# Side-chain chemistry at a minibinder interface with SsrA-binding protein

A binder at this site on the Vibrio SsrA-binding protein must cover exposed aromatic and aliphatic side chains while accommodating the acids, bases and hydroxyl groups among them. Burying the former is generally favourable, but burying the latter costs hydration unless new partners are supplied. All structures and outcomes here are computed rather than measured, with each mutation's effect inferred from how a prediction rates the interface.

Target sequence: MKAIAKNRKASFEYHLKDRLEAGVCLEGWEVKALREGKINVTESYVFEKGGEMFVSNLRIEPLSMASTHVKADPLRIKKLLLNRKEIAKIVGDINKQGMTCVLTSVYWKNGKVKVEFALAKGKNNFDKRESLKKKSQDMEQKRNLKVR

Starting minibinder, 75 residues: MSERELEELNRLHRAFLRAKRPKSPQAFHAGGLALMREAGFLPPPPAGARARRSRDEREAERLARRFLRRVRRRR

Predicted complex (target, then binder):
């Protein structure tokens, strides 16, 4: 397993619960671009439509040679490959728990591109207060030597 | 999802990102989902889930609704 990209912001913004692995339907130019690390997973998100799972805003930049002969959309919505039982569970959690899905990483596994995503719940007002308290503590630690 | 639906959704996403880019990852995610719901690609959330929405999620819904009003005015 070889990492391509990680969504480092996901755990700061969300309570991440269940993690799942999925395949992803990529065009040839996208696979070539990923071998050179031309990907940005920041602000990508996963959704369900019609019994299928997709990822939006998974930015893959075409290699310069590929862009000459290929109509490449770096931000095209990409289909994720999961079995039907997995999708049904995700849909249930989204609808009943108010959860959403965030992409956490992209990697090579057995010569294929895989993604990991997580069922996630946005941080509430209490969690935001705890985040602000931790930020204040960090600032006070920086000033610790000079304040009473 | 059909090829036509996917092309329409891609077009809306690109236009939304160009016109309004939320400042936080959580707001951006909520905005994308709100866009899909308001455009009819996703069903509305259950009533209980609506009550649990954060301030950022409610703002994202307002922005998506406003954006789609502008786009649909040309139809």
């Amino acid at each position: 397993m070889k990492a391509i990209a990680k969504n480092r912001k996901a755990s700061f913004e969300y309570h991440l619960k269940d993690r799942l692995e999925a395949g992803v339907c990529l065009e040839g130019w996208e696979v070539k671009a990923l071998r050179e690390g031309k990907i940005n997973v920041t602000e990508s998100y996963v959704f369900e439509k019609g019994g299928e799972m997709f990822v939006s805003n998974l930015r893959i930049e075409p290699l310069s040679m590929a862009s000459t002969h290929v109509k490449a959309d770096p931000l095209r919505i990409k289909k994720l490959l999961l079995n039907r039982k997995e999708i049904a569970k995700i849909v249930g959690d989204i609808n009943k728990q108010g959860m959403t899905c965030v992409l956490t990483s992209v990697y090579w596994k057995n010569g294929k591109v895989k993604v990991e995503f997580a069922l996630a719940k946005g941080k509430n007002n209490f969690d935001k207060r705890e985040s602000l308290k931790k930020k204040s503590q960090d600032m006070e630690q920086k000033r610790n030597l000079k304040v009473r | 999802m059909s090829e036509r639906e996917l092309e329409e959704l891609n077009r809306l996403h690109r236009a939304f990102l160009r016109a309004k880019r939320p400042k936080s990852p959580q707001a951006f995610h909520a905005g994308g989902l709100a866009l899909m719901r308001e455009a009819g690609f996703l069903p509305p959330p259950p009533a209980g889930a609506r009550a649990r929405r954060s301030r950022d999620e409610r703002e994202a819904e307002r922005l998506a609704r406003r954006f789609l009003r502008r786009v649909r005015r040309r139809r």

The binder's first helix initially lies against target Ile77, Arg76 and Asp73, while its second crosses target Tyr45 and Phe47 and reaches Tyr14. Each variant carries mutations in the binder and is compared with the parent, the best design up to that point.

## 1. Asn10Phe and His29Leu

With Asn10Phe and His29Leu, the modelled interaction becomes much weaker. In the parent, Asn10 in the first helix rests against target Arg76, and His29 in the second hydrogen-bonds to target Tyr14, Thr100 and the Cys101 backbone. Leucine cannot supply these bonds, a plausible cost, but the variant has no reliable placement to inspect. The parent is retained.

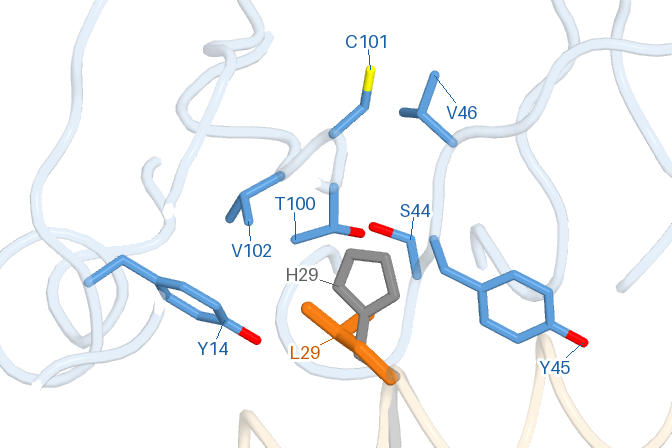
His29Leu is shown near target Tyr14, Tyr45 and Thr100, with the old side chain gray, the new one orange and target residues blue. The close-ups each come from a single predicted structure, whose polar contacts are dashed; only those that persist from model to model count as bonds in the text.

## 2. Phe28Tyr and Leu33Asn

The variant carrying Phe28Tyr and Leu33Asn underperforms in silico and is set aside. Both positions lie in the second helix, where Phe28 contacts target Glu43, Tyr45 and Asn57, and Leu33 grazes target Tyr45, Phe47 and Thr100. The added polar groups may lack partners there, although the new complex is too uncertain to tell.

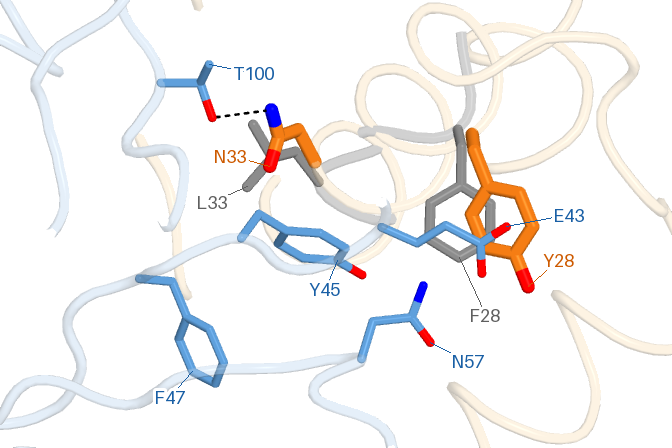
Phe28Tyr and Leu33Asn are shown with target Glu43, Tyr45, Phe47 and Asn57.

## 3. Arg14Phe and Leu33Ile

Combining Arg14Phe with Leu33Ile weakens the modelled interaction, so the parent stays. Phenylalanine cannot make the first-helix salt bridge from Arg14 to target Asp73, while isoleucine moves a branch closer to the backbone beside the target's aromatic rings. Without a dependable predicted complex, the cause remains open.

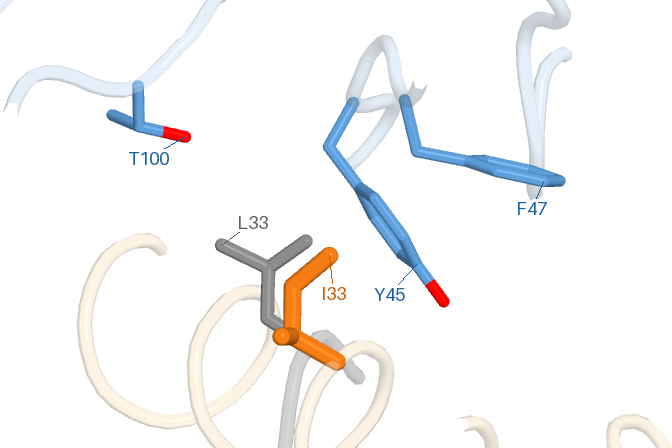
Leu33Ile is shown beside target Tyr45, Phe47 and Thr100.

## 4. His13Ile and Pro25Leu

His13Ile with Pro25Leu outperforms the parent in silico, and both are carried forward. In the first helix, His13 hydrogen-bonds to target Tyr45 and Ser56, whereas isoleucine only brushes these and Ile77. Early in the second helix, Pro25 contacts target Glu13 alone, but leucine also reaches Lys9 and Tyr14. Binder His29 meanwhile trades its contacts with target Thr100 for a hydrogen bond to the Ser44 backbone. Broader nonpolar packing may outweigh the lost bonds, though neither mutation is tested alone.

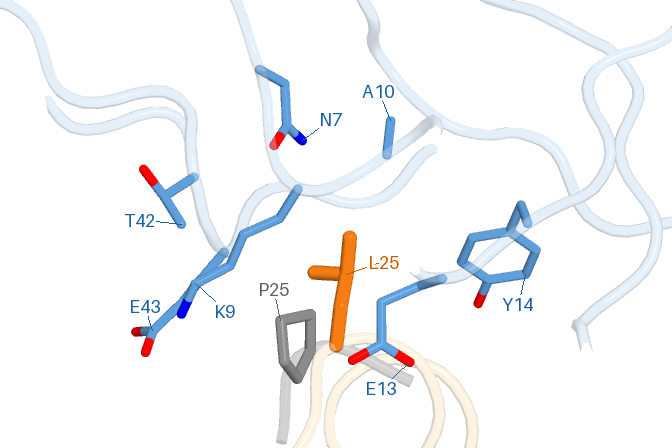
Pro25Leu is shown with target Lys9, Glu13 and Tyr14.

## 5. Leu33Met and Leu42Asp

Introducing Leu33Met and Leu42Asp leaves the modelled interaction far weaker, and neither is kept. Both leucines lightly touch target Phe47, and Leu42, in the loop after the second helix, also skims target Glu48 and Lys49. A carboxylate could be unwelcome beside a ring and another acid, but no credible binding arrangement emerges to support this.

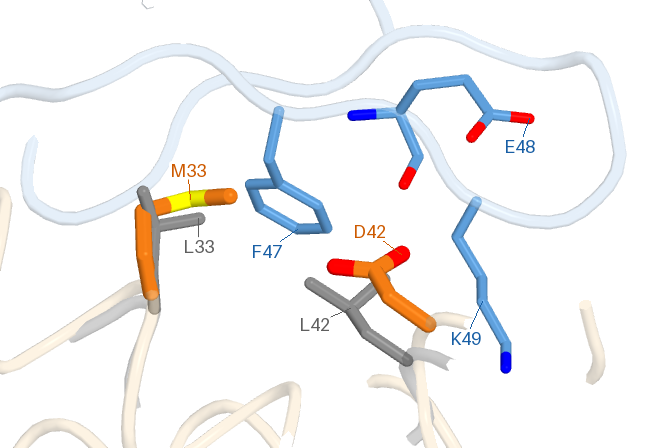
Leu42Asp and Leu33Met are shown near target Phe47, Glu48 and Lys49.

## 6. Arg14Asp and Gly32Gln

The modelled interaction grows stronger with Arg14Asp and Gly32Gln, which define the next parent. Gly32, in the second helix, scarcely meets target Tyr45. Glutamine lies against that ring and hydrogen-bonds to target Ser56 and the Glu43 backbone, apparently filling a gap with an amide that can both donate and accept.

Asp14 gives up arginine's salt bridge to target Asp73 and only grazes Leu75, and binder Pro46 leaves target Asn95. Those contacts are thus dispensable in this combination.

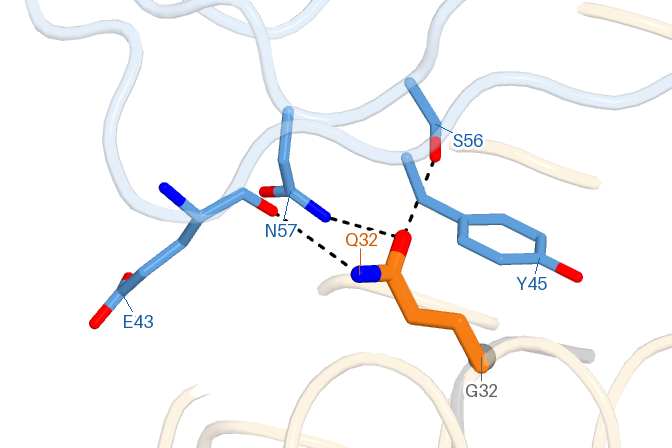
Gly32Gln is shown among target Glu43, Tyr45, Ser56 and Asn57.

## 7. Gln26Arg and Met36Phe

Gln26Arg paired with Met36Phe underperforms badly in silico and is dropped. In the second helix, Arg26 keeps glutamine's packing on target Glu13, Tyr14 and Gly122, but exchanges a side-chain hydrogen bond to the Glu13 backbone for one to the Lys123 backbone. Phe36, like methionine, contacts target Tyr45 and Phe47. A rigid ring may fit there less well, but such similar contacts do not explain so large a decline.

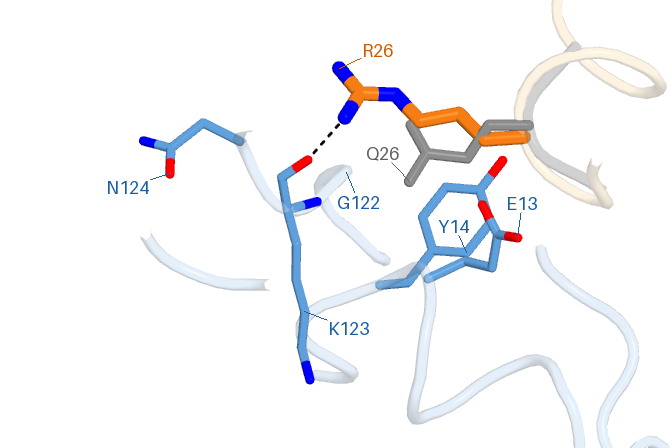
Gln26Arg is shown with target Glu13, Tyr14, Gly122 and Lys123.

## 8. Arg21Asn and His29Trp

A much weaker modelled interaction follows from Arg21Asn and His29Trp, leaving the parent in place. Arg21, in the loop between the first two helices, pairs with target Glu43, a salt bridge that asparagine cannot form. His29 sits against target Tyr14, Tyr45 and Val102, hydrogen-bonding to Tyr14 and the Ser44 backbone. Tryptophan may be too bulky for this niche, though the variant's position is unresolved.

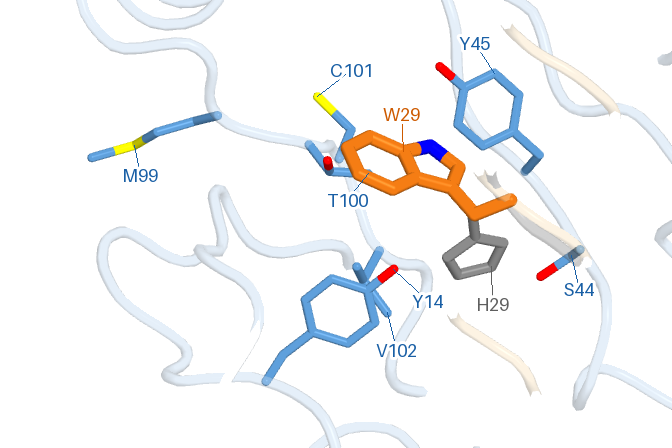
His29Trp, laid onto the parent's pose, is shown with target Tyr14, Ser44, Tyr45 and Val102.

## 9. Asn10Ile and Gln32Ser

Asn10Ile and Gln32Ser together fall far below the parent in silico and are discarded. In this parent, Asn10 hydrogen-bonds to target Asp73 and lies against Ile77. Isoleucine cannot make that bond, and serine is probably too short to link target Ser56 with the Glu43 backbone. Either loss could matter, as the prediction settles on no trustworthy complex.

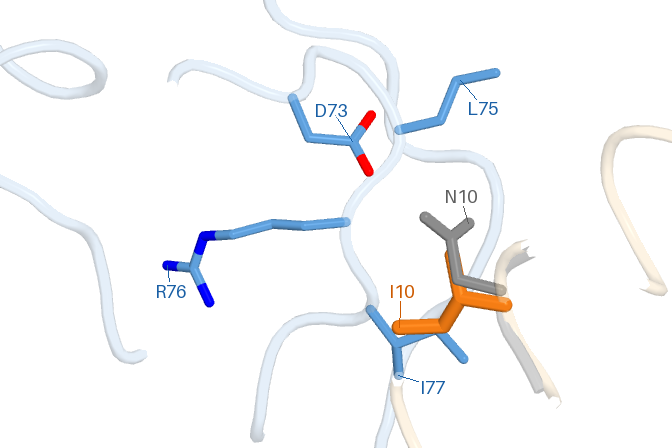
Asn10Ile, laid onto the parent's pose, is shown near target Asp73, Arg76 and Ile77.

## 10. Gln32Ala and Leu33Phe

When Gln32Ala accompanies Leu33Phe, the modelled interaction weakens sharply, and the parent stands. Alanine still touches target Tyr45 but loses both of glutamine's hydrogen bonds, while Phe33 turns a marginal contact into packing on target Tyr45 and Phe47. Elsewhere, binder Asn10 loses its bond to target Asp73, and binder Glu3 approaches the like-charged target Glu27. Extra aromatic contact seems insufficient to repay these polar costs.

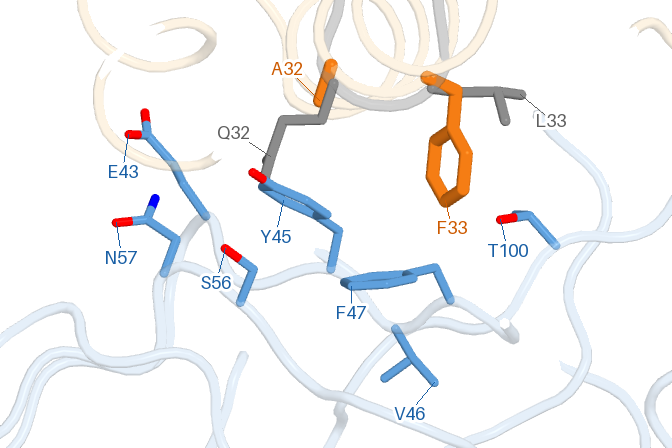
Gln32Ala and Leu33Phe are shown with target Glu43, Tyr45, Phe47 and Ser56.

## 11. Gln26Arg and Gln32Gly

The pair Gln26Arg and Gln32Gly underperforms by a wide margin in silico and is not adopted. The binder shifts, leaving Arg26 without a consistent partner and Gly32 just brushing target Leu132. Binder Leu6 and Leu25 lose their contacts with target Phe54 and Glu13, respectively. This suggests that Gln32 helps hold the present arrangement, although an earlier parent manages with glycine there.

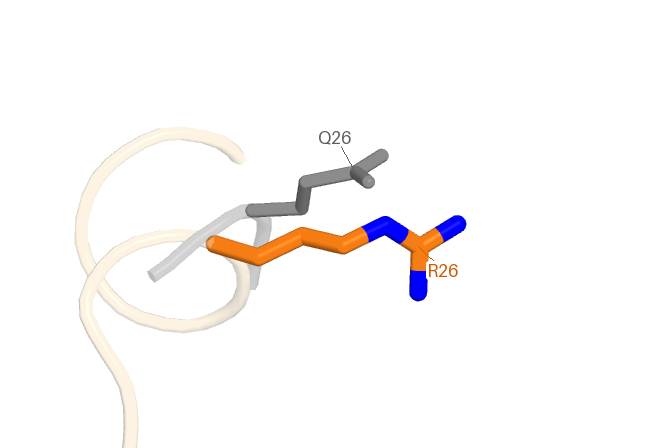
Gln26Arg is shown with the old binder laid onto the new pose and no target residue close enough to draw.

## 12. Arg21Asn and Leu42Phe

With Arg21Asn and Leu42Phe, the design underperforms in silico, so the parent continues. Asn21 finds no lasting contact to replace the salt bridge to target Glu43. Phe42 packs against target Phe47, whereas leucine rests on Lys49. The new ring contact apparently fails to offset the two interactions surrendered.

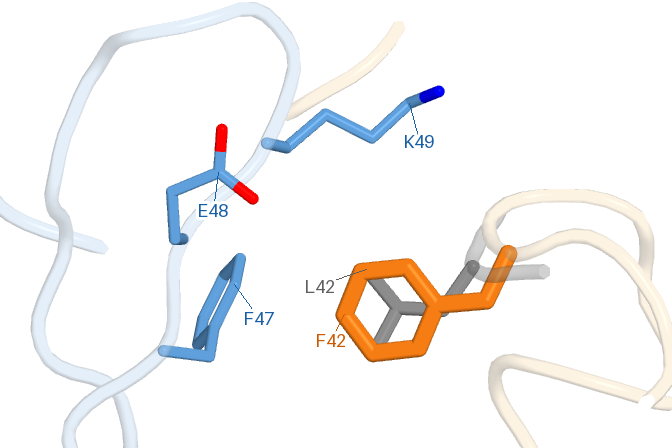
Leu42Phe is shown beside target Phe47, Glu48 and Lys49.

## 13. Arg21Val and Gln32Glu

Arg21Val plus Gln32Glu greatly weakens the modelled interaction, and both are abandoned. Valine removes the positive charge facing target Glu43, while glutamate places a negative one nearby and lacks glutamine's hydrogen-bond donor. Repulsion is a reasonable inference, but the variant yields no reliable geometry.

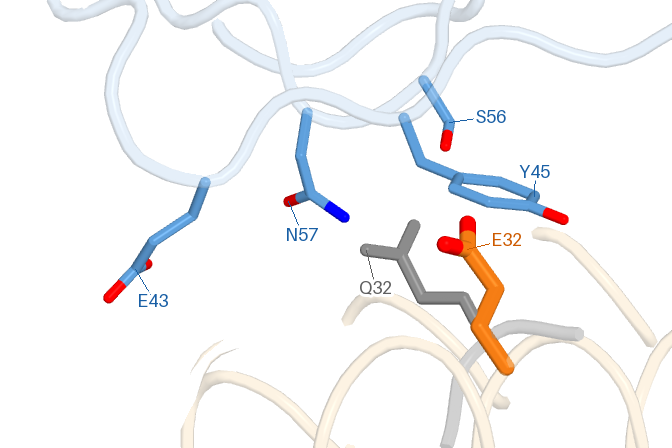
Gln32Glu, laid onto the parent's pose, is shown with target Glu43, Tyr45 and Ser56.

## 14. Leu33Ala and Leu42Arg

The parent far outperforms the variant bearing Leu33Ala and Leu42Arg in silico, and is kept. Alanine shortens a side chain that only skims target Tyr45, and arginine puts a positive charge where leucine meets target Lys49. Charge repulsion or poorer packing within the binder could contribute, but the complex is too poorly defined to decide.

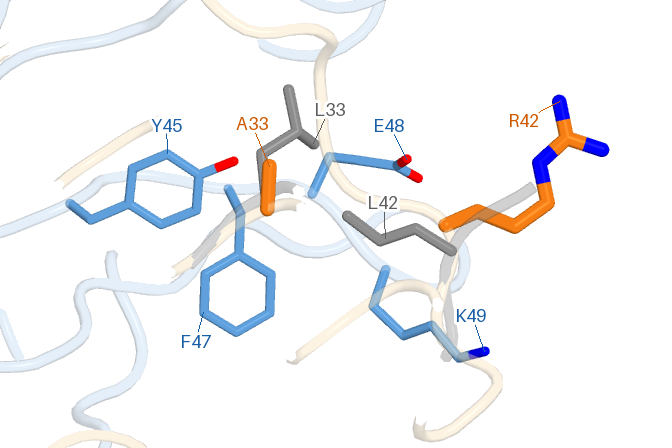
Leu42Arg and Leu33Ala are shown near target Tyr45, Phe47 and Lys49.

## 15. Gln26Arg and Phe28Val

Gln26Arg with Phe28Val strengthens the modelled interaction, and this variant becomes the parent. Arg26 retains glutamine's main-chain hydrogen bond to target Glu13 and its packing on Tyr14 and Gly122. Its side chain bonds to the target Lys123 backbone instead of that of Glu13, despite nearing the positive Lys128. Val28 keeps phenylalanine's contact with target Glu43 but not Asn57, and binder Asp14 settles against target Leu75.

Arg26 also appears in two much poorer variants, so its value seems to depend on the accompanying mutation. The smaller Val28 may let the helix seat better, but it is never tested alone.

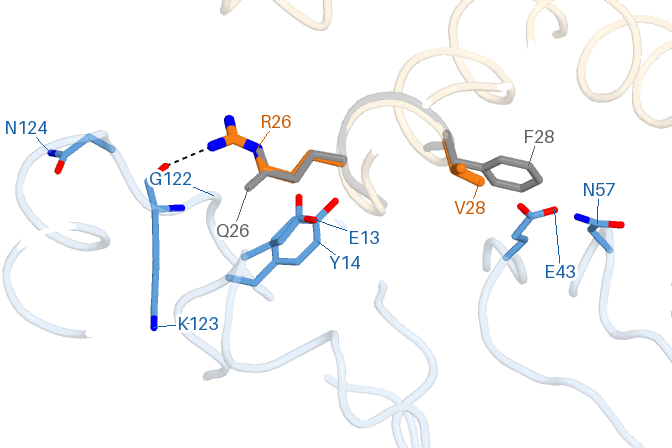
Gln26Arg and Phe28Val are shown with target Glu13, Tyr14, Glu43 and Lys123.

## 16. Leu17Ala and Arg53Tyr

After Leu17Ala and Arg53Tyr, the modelled interaction is far weaker, and the parent is unchanged. Leu17, in the first helix, only grazes target Asn57, and alanine makes no persistent contact. Loop position 53 has none with either side chain. Nevertheless, the binder moves and its Gln32 loses packing on target Tyr45. The direct contacts do not account for this, which hints at an effect on the binder's own fold.

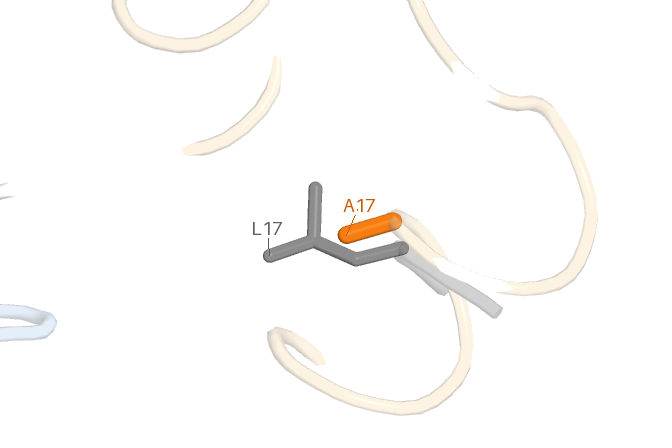
Leu17Ala is shown with the old binder laid onto the new pose and no target residue within drawing distance.

## The resulting design

The best design overall is variant 15, which carries His13Ile, Arg14Asp, Pro25Leu, Gln26Arg, Phe28Val and Gly32Gln. It far outperforms the starting design in silico, and its interface is confidently predicted.

Final sequence: MSERELEELNRLIDAFLRAKRPKSLRAVHAGQLALMREAGFLPPPPAGARARRSRDEREAERLARRFLRRVRRRR

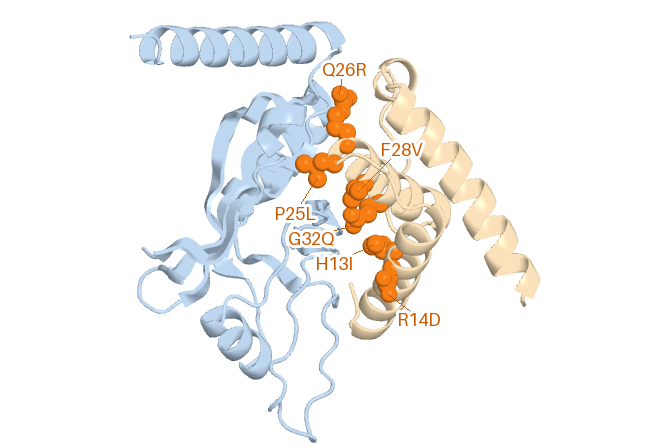
The final complex is shown with the target pale blue, the binder pale orange and side chains that differ from the start as orange spheres.

## What the target asks of a binder

The predictions favour a second helix that combines packing with well-placed hydrogen bonds around target Tyr45. Binder His29 offers a compact polar ring to target Tyr14 and the Ser44 backbone, and Gln32 a long, neutral amide to Ser56 and the Glu43 backbone. Leu25 supplies aliphatic bulk against target Lys9, Ala10, Glu13 and Tyr14, while Arg26 is favoured only in the variant with Val28.

Around this centre, the preferred design keeps nonpolar side chains: binder Leu33 and Met36 on target Tyr45, Leu6 and Leu9 on Ile77, and Met1 and Leu42 on Lys49. Binder Asn10 adds a hydrogen bond to target Asp73.

The predictions discourage shortening or charging Gln32, replacing His29 with leucine or tryptophan, and placing a charge at binder position 42. Every variant altering binder Leu17, Arg21 or Leu33 also fares worse, so sparse target contact is no licence to mutate. Because all mutations come in pairs, these preferences are inferences from combinations.